Designing a small protein binder for a Bacillaceae thioesterase

Target, a Bacillaceae thioesterase: MHEFEVNVRFSETDAFGPINNTSYFIYLEEARMKFFEALDLTTDAQPWSFLLASTNCNFTAQGYFNQLLTIRTSLTKVGTKSCDISHEILCSQTGEIIAKGHAVLVCYNFATQKSEPIPEKMKEKLISEIVLH

Starting binder: GVTVRLERTANPNEVRVTISNDDPNLRFATLQADYELDGVPKAFILTVPRGGSLSETFRSDDDDGSEVEFRLNGRPIEVSLSADAASN

The predicted pose of the binder on its target:
Amino acid sequence: MHEFEVNVRFSETDAFGPINNTSYFIYLEEARMKFFEALDLTTDAQPWSFLLASTNCNFTAQGYFNQLLTIRTSLTKVGTKSCDISHEILCSQTGEIIAKGHAVLVCYNFATQKSEPIPEKMKEKLISEIVLH
Amino acid sequence: GVTVRLERTANPNEVRVTISNDDPNLRFATLQADYELDGVPKAFILTVPRGGSLSETFRSDDDDGSEVEFRLNGRPIEVSLSADAASN
């Protein structure tokens, strides 16, 4: 599990209102990038990359301007061409759960314009990082 | 161009949305949906590359998806059930 902190900026909210859902997905995308960096799972020299196929989020509380959020990121499943990531968004000071999310990333080759199996060496790294709880 | 279609399934309160990206100048198309189920706010994003298509089946608190807020590449769009909701 990896933790990433973000401070909510005014532009990411409606004035005097809550964080909009698009901003939450931007936070989650950054958290996934940091997660892969921390685990040395980047693909900079490869013709393929992990592409977000889908993500979802359920909101149980509201986040607001100038709040500090902790975003937890965990790898939960590794398939043939895809991997599943779990997210939690918390208030950093209180620990209150604000949202829970899920993402599916697909191994996509930009040269061939097709999804493809995760290379075996990368798949072994991903499997070793699965959280089994 | 990019098309977004919404159709009912055989299950009550359940719809399927399909995004297809046939725009030769657009590497990826992104559909965001914001809705509620049992009073709980929910959202998802689908992303498709050029030539790709992807569907999501989901339930919401309305019976035809008319209260679901859709955005295509960040822009709000209207998607009609049972009518052709092609390009936006």

Every structure and binding outcome described here is a computational prediction, not a measurement.

The starting binder is our first baseline. Its Q32 hydrogen-bonds to target T22 and K42 to target N58, while I45 packs against target F25 and T55, and L46 only grazes the target. Do Q32Y, K42Q, I45M and L46Q together cost us any binding?

Prediction: Yes, some binding is lost. Y32 and Q42 still touch their partners but no longer hydrogen-bond to them, and M45 keeps the old contacts. The missing bonds may matter, though no edit is tested alone.

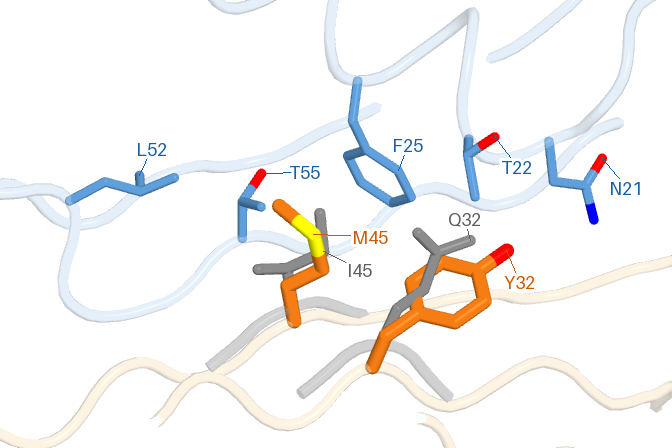
Binder edits I45M and Q32Y near target T22, F25 and T55, with old side chains gray, new ones orange and target residues blue. Only one of the repeated predictions is pictured each time, with dashes for its possible hydrogen bonds; the text goes by what most predictions agree on, which may be fewer bonds.

Besides packing, binder I45 pairs its backbone with target T55, as neighboring strands do in a sheet. If the baseline acquires I45R alone, which way would binding move?

Prediction: Sharply downward, most likely. No reliable bound arrangement emerges. A long, charged arginine probably cannot settle against the nonpolar ring of target F25 as isoleucine does.

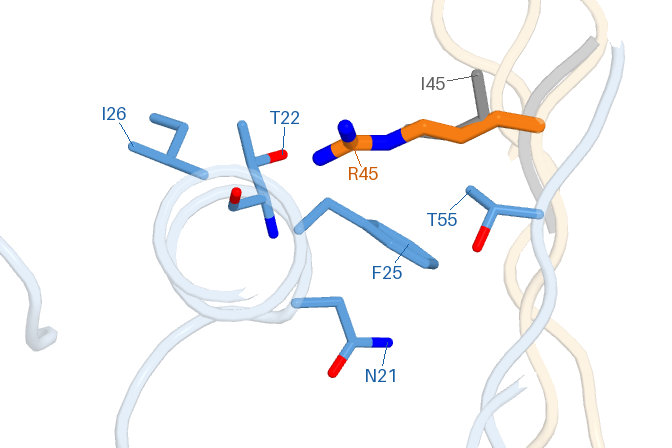
I45R superimposed on the baseline, near target F25 and T55.

Binder F28 rests on target L51 and F110, F44 on target N56, and the backbones of I45 and T47 pair with target T55 and A53. Is a variant with F28L, F44Y, I45G and T47A a stronger binder?

Prediction: No, it is weaker, and it docks differently. G45 now pairs with target C57 and A47 with target T55, so the strand has slipped along its partner. Removing the side chain at 45 may take away an anchor that sets this alignment.

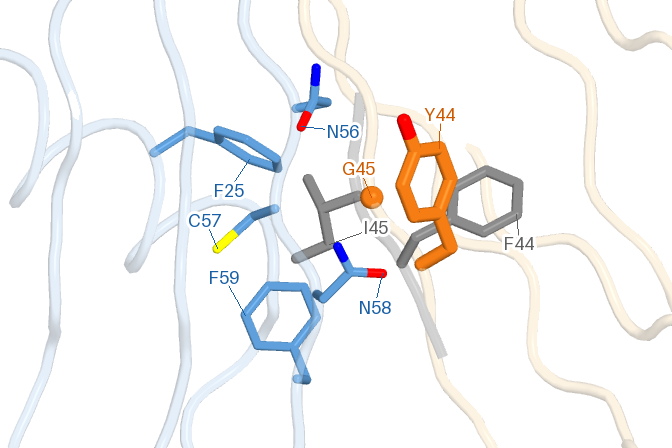
I45G and F44Y in superimposed designs, near target F25, N56, C57 and N58.

Binder F44 lies against target N56, I45 against target F25 and T55, and P49 against target Y108, while L54 brushes target A53. Does binding get worse or better with F44I, I45S, P49A and L54Y?

Prediction: Much worse, most likely, with no trustworthy complex to inspect. Small, polar serine seems a poor substitute beside target F25, but the other edits may share the blame.

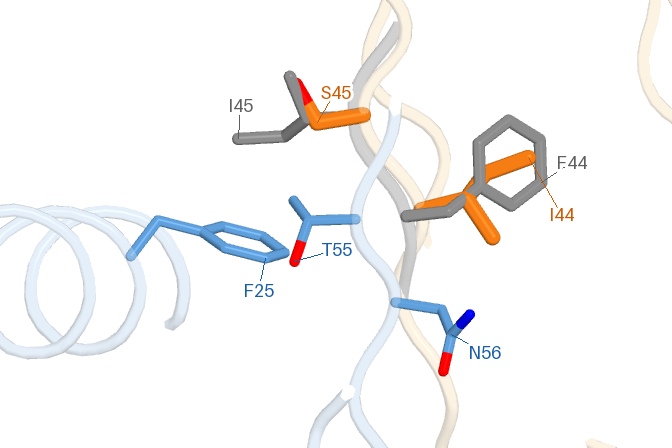
I45S and F44I near target F25, T55 and N56.

Binder Q32 contacts target T22 and F25, K42 bonds to target N58, F44 touches target N56, and R50 skims target Q113. Is the version with Q32V, K42S, F44R and R50E a better binder than the baseline?

Prediction: No, they are on par, so the baseline stays. S42 keeps the hydrogen bond and R44 the packing, while V32 and E50 make no lasting contact. Binder D34 lets go of target N21, and V40 settles onto target N58, F59 and T60. Gains and losses may cancel.

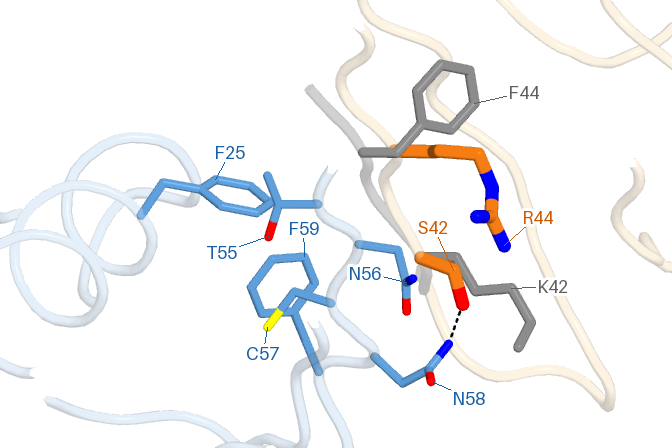
K42S and F44R near target N56 and N58.

Binder P49 sits in a loop just beyond the pairing strand, against target Y108. How would binding shift with P49V alone?

Prediction: It would likely weaken. The binder sits differently, with V49 packing on and backbone-bonding to target A53. Proline lacks the backbone NH that valine offers, so it may help end the strand pairing at a favorable place.

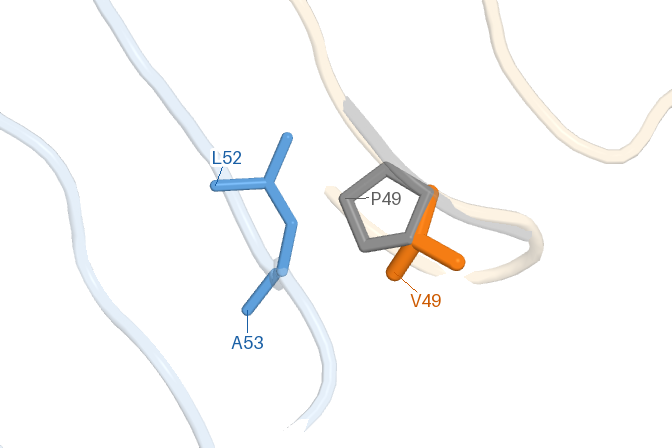
P49V in superimposed designs, near target L52 and A53.

Binder K42 bonds to target N58 and T47 pairs with target A53, whereas G52 and E56 have no steady partners. Do K42S, T47I, G52E and E56F cost us any binding?

Prediction: No, binding improves, and this variant becomes the baseline. S42 retains the bond, I47 adds nonpolar packing on target L52, E52 hydrogen-bonds to target S115, and F56 lies against target N56. Binder V40 and L46 also gain contacts, while Q32 loses its own and F28 leaves target F110. The wider coverage of the target's strand plausibly outweighs those losses.

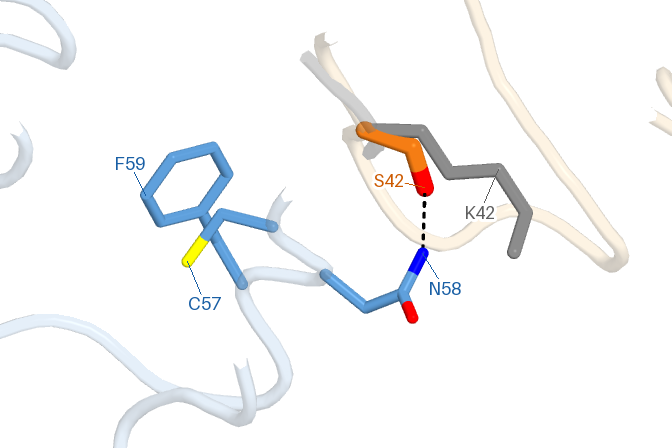
K42S near target C57, N58 and F59.

Binder S42 and E52 now bond to target N58 and S115, with I45 still on target F25 and P49 on target Y108. If the baseline acquires S42W, I45H, P49I and E52N, which way would binding move?

Prediction: Far downward, most likely. The binder finds no dependable placement. Positions 45 and 49 have each proved sensitive to a single edit, making them reasonable suspects.

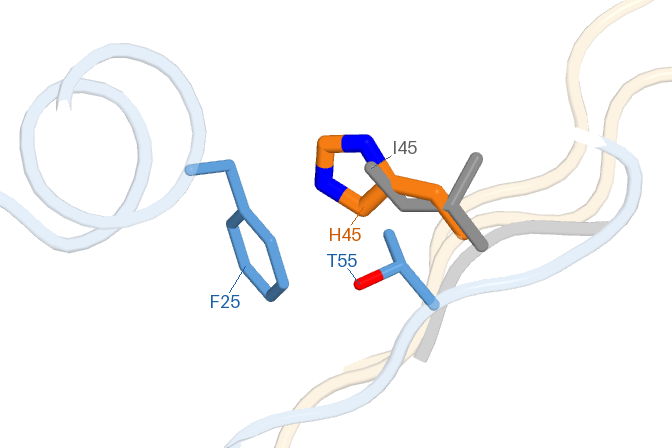
I45H near target F25 and T55.

Binder I45 packs on target F25 and T55, L46 on target S54 and I47 on target L52, while R27 has no regular contact. Is the variant with R27F, I45V, L46Y and I47L a stronger binder?

Prediction: No, it is far weaker, and its position on the target is uncertain. Valine and leucine are mild replacements for isoleucine, but reshaping consecutive strand residues may spoil a close fit.

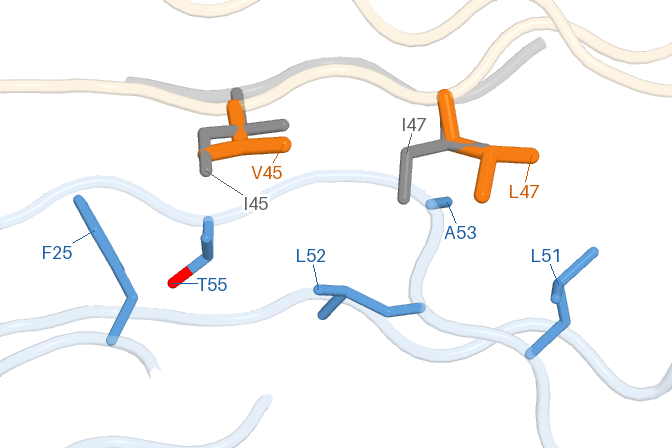
I45V and I47L near target F25, L52 and T55.

Binder S42 bonds to target N58 and F56 rests on target N56, while S60 and A86 make no steady contact. Does binding get worse or better with S42K, F56E, S60L and A86S?

Prediction: Worse, most likely. K42 still bonds to target N58, but E56 loses the ring's packing, and L60 and S86 add no contact. Binder V40 also leaves target N58 and T60, and E52 loses its bond to target S115. Since lysine and serine both reach target N58, losing F56 is the more plausible cause.

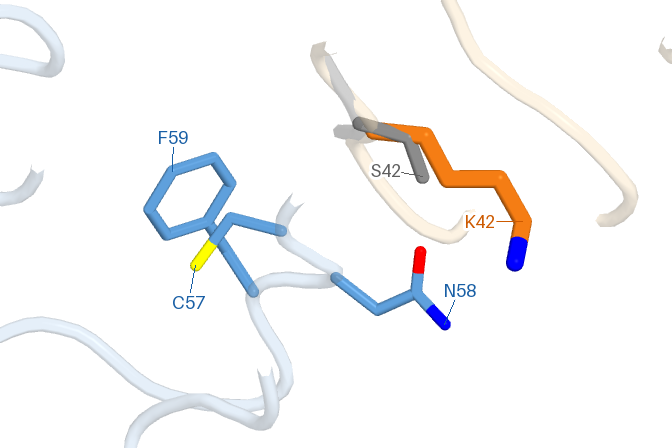
S42K near target C57, N58 and F59.

Binder A43 and I45 both touch target F25, with L46 on target S54 and I47 on target L52. Is the version with A43V, I45L, L46Y and I47L a better binder than the baseline?

Prediction: No, it is a much poorer one. The backbone pairing survives, V43 also reaches target F59, and L47 switches to target L51. Binder V40 loses target T60 and F56 loses target N56. These modest changes do not explain so large a drop, though L46Y and I47L also appeared together in an earlier poor variant.

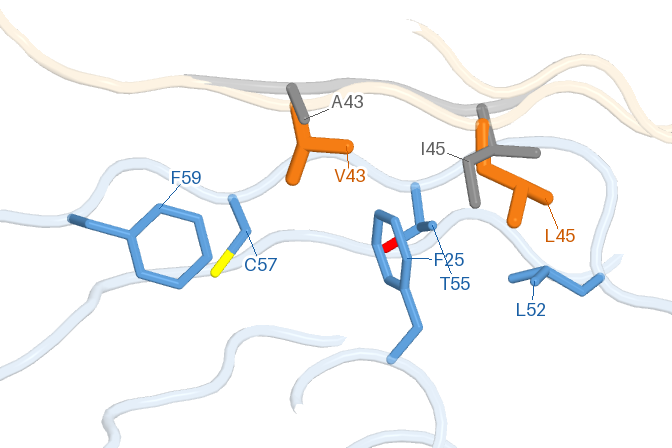
A43V and I45L near target F25, T55, C57 and F59.

Binder F28 packs on target L51 and Y108, A43 on target F25 and I47 on target L52, and R50 hydrogen-bonds to target Q113. How would binding shift with F28E, A43G, I47V and R50A?

Prediction: It would likely weaken greatly, leaving no convincing complex. The edits trim nonpolar surface, put a charge beside target L51 and introduce a flexible glycine into the strand. Any of these could contribute.

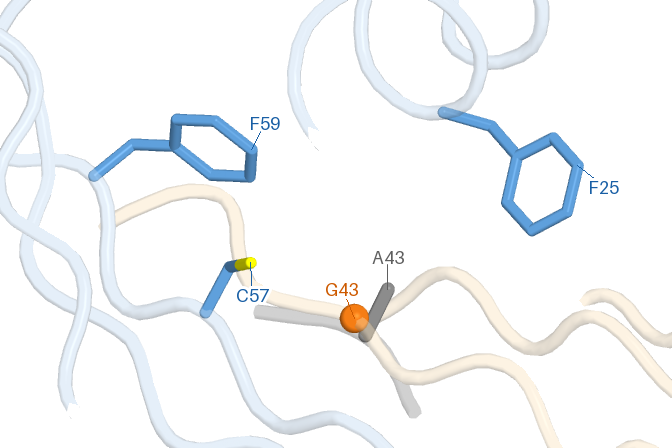
A43G near target F25, C57 and F59.

Binder R50 bonds to target Q113, but L37, S53 and E78 have no lasting contacts. Do L37E, R50P, S53E and E78T cost us any binding?

Prediction: No, binding gains, and all of these edits pass into the baseline. E37 hydrogen-bonds to target N58, binder Y35 gains a bond to target N56, and A43 reaches target F59. P50 only grazes target Y108 and Q113, and E53 and T78 stay clear. Satisfying the asparagines' polar side chains may drive the gain, and proline may stiffen the loop.

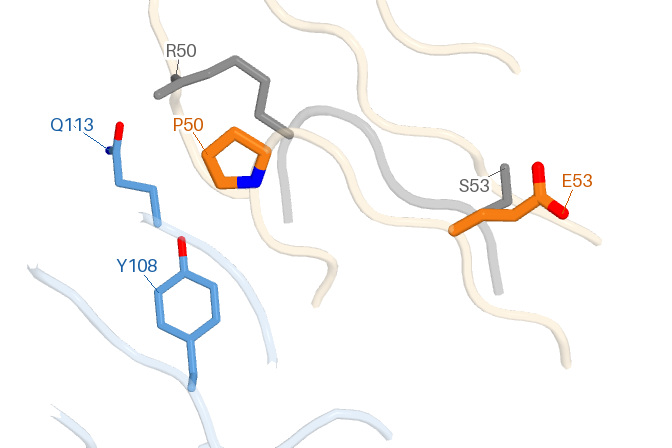
R50P and S53E near target Y108 and Q113.

Binder L26 brushes target Q113, I45 packs on target F25 and T55, P49 meets target Y108, and E52 bonds to both the backbone and side chain of target S115. If the baseline acquires L26I, I45V, P49E and E52A, which way would binding move?

Prediction: Steeply downward, most likely. The binder shifts, pairing V45 with target C57 and E49 with target A53. A52 cannot keep the glutamate's bonds, and binder Y35 loses its bond to target N56. The slippage recalls earlier variants edited at 45 or 49, suggesting that these positions help align the strand.

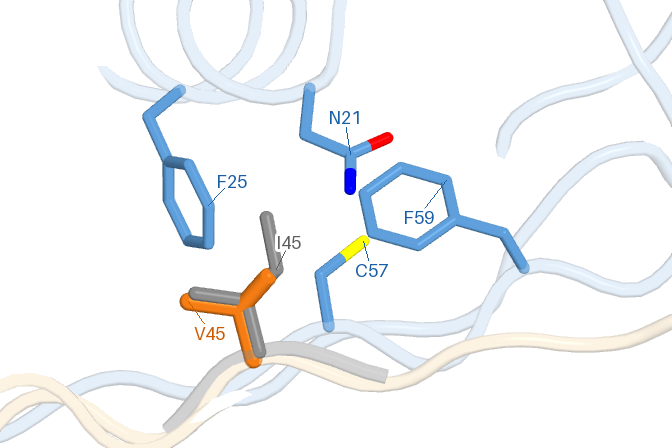
I45V in superimposed designs, near target F25, C57 and F59.

Binder V48 belongs to the pairing strand but has no steady contact with the target. Is the V48A variant a stronger binder?

Prediction: Yes, stronger, and it becomes the baseline. A48 makes no steady contact either, but binder R27 and F28 now pack on target F110, and P24 makes a backbone hydrogen bond to target Q113. The effect appears indirect, with the smaller side chain perhaps letting that loop settle closer to the target.

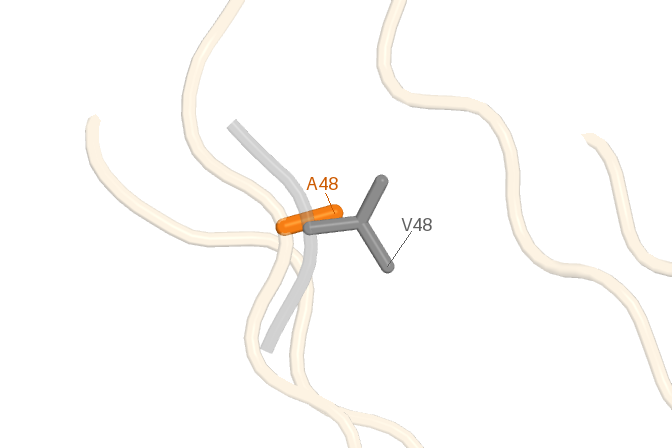
V48A, with no target residue close enough to be drawn.

Binder R27 now leans on target F110. Does binding get worse or better with R27K?

Prediction: Most likely neither, so R27 stays. K27 packs on the same ring, probably because both residues offer a long hydrocarbon stem ending in a positive charge.

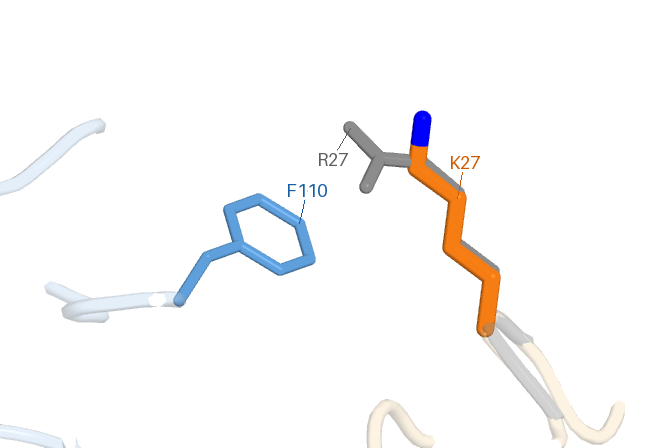
R27K beside target F110.

Next door, binder F28 packs against target L51 and F110. Is the F28V version a better binder than the baseline?

Prediction: No, they are on par, and F28 is kept. V28 has no steady contact with the target, so the ring's packing seems dispensable in this design. A visible contact need not contribute much.

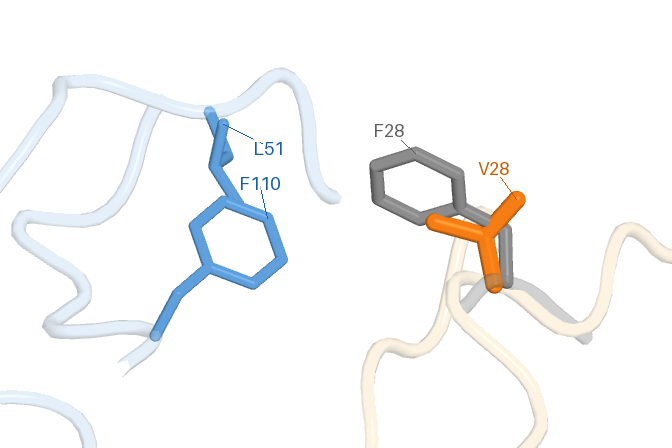
F28V near target L51 and F110.

Binder P41 pairs with the backbone of target F59, I45 packs on target F25 and T55, E52 touches target Y108 and bonds to target S115, and F56 rests on target N56. How would binding shift with P41G, I45V, E52L and F56H?

Prediction: It would likely weaken. G41 and H56 keep their contacts, but V45 no longer reaches target F25 and L52 of the binder loses the bonds to target S115. Binder Y35 and E37 lose their hydrogen bonds too, and V40 leaves target T60. These losses probably add up.

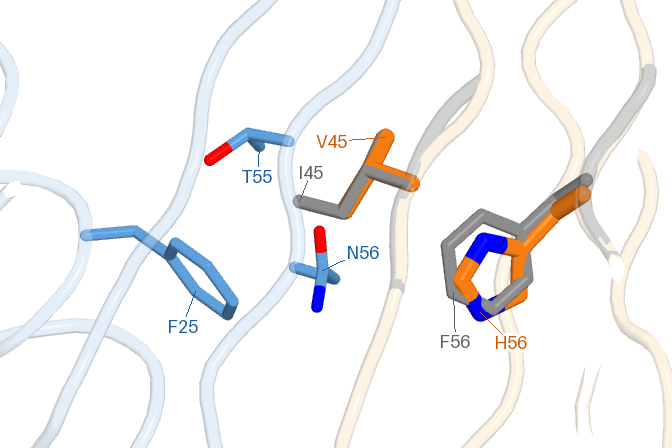
I45V and F56H near target F25, T55 and N56.

The best design overall carries L37E, K42S, T47I, V48A, R50P, G52E, S53E, E56F and E78T. It is predicted to bind far better than the starting binder, with a confidently modelled interface.

Final binder: GVTVRLERTANPNEVRVTISNDDPNLRFATLQADYEEDGVPSAFILIAPPGEELSFTFRSDDDDGSEVEFRLNGRPITVSLSADAASN

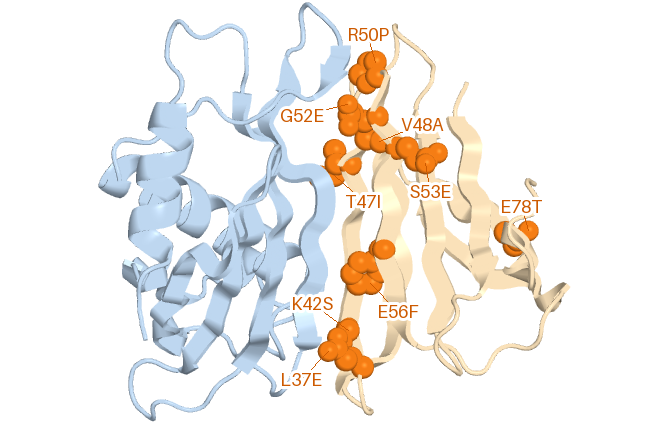
The final complex, with the target pale blue, the binder pale orange and side chains that differ from the start as orange spheres.

The predictions favor a binder that lays a strand along the target's own, with binder positions 41, 43, 45 and 47 pairing with the backbones of target F59, C57, T55 and A53. They favor nonpolar side chains along it: alanine at 43 and isoleucine at 45 against target F25, and isoleucine at 47 against target L52. Every variant that replaced I45 fared worse, although only arginine was tested alone. Single edits also support proline at 49, against target Y108, and a small alanine at 48.

Around that strand, the favored designs offer hydrogen bonds from binder Y35 to target N56, E37 and S42 to target N58, and E52 to target S115, with F56 packing on target N56. Support for these comes only from combined edits. The loop facing target F110 is more forgiving, accepting lysine at 27 or valine at 28. The predictions argue against a charge at 45, replacing P49, and combinations that strip away the surrounding hydrogen bonds or let the strand slide out of alignment.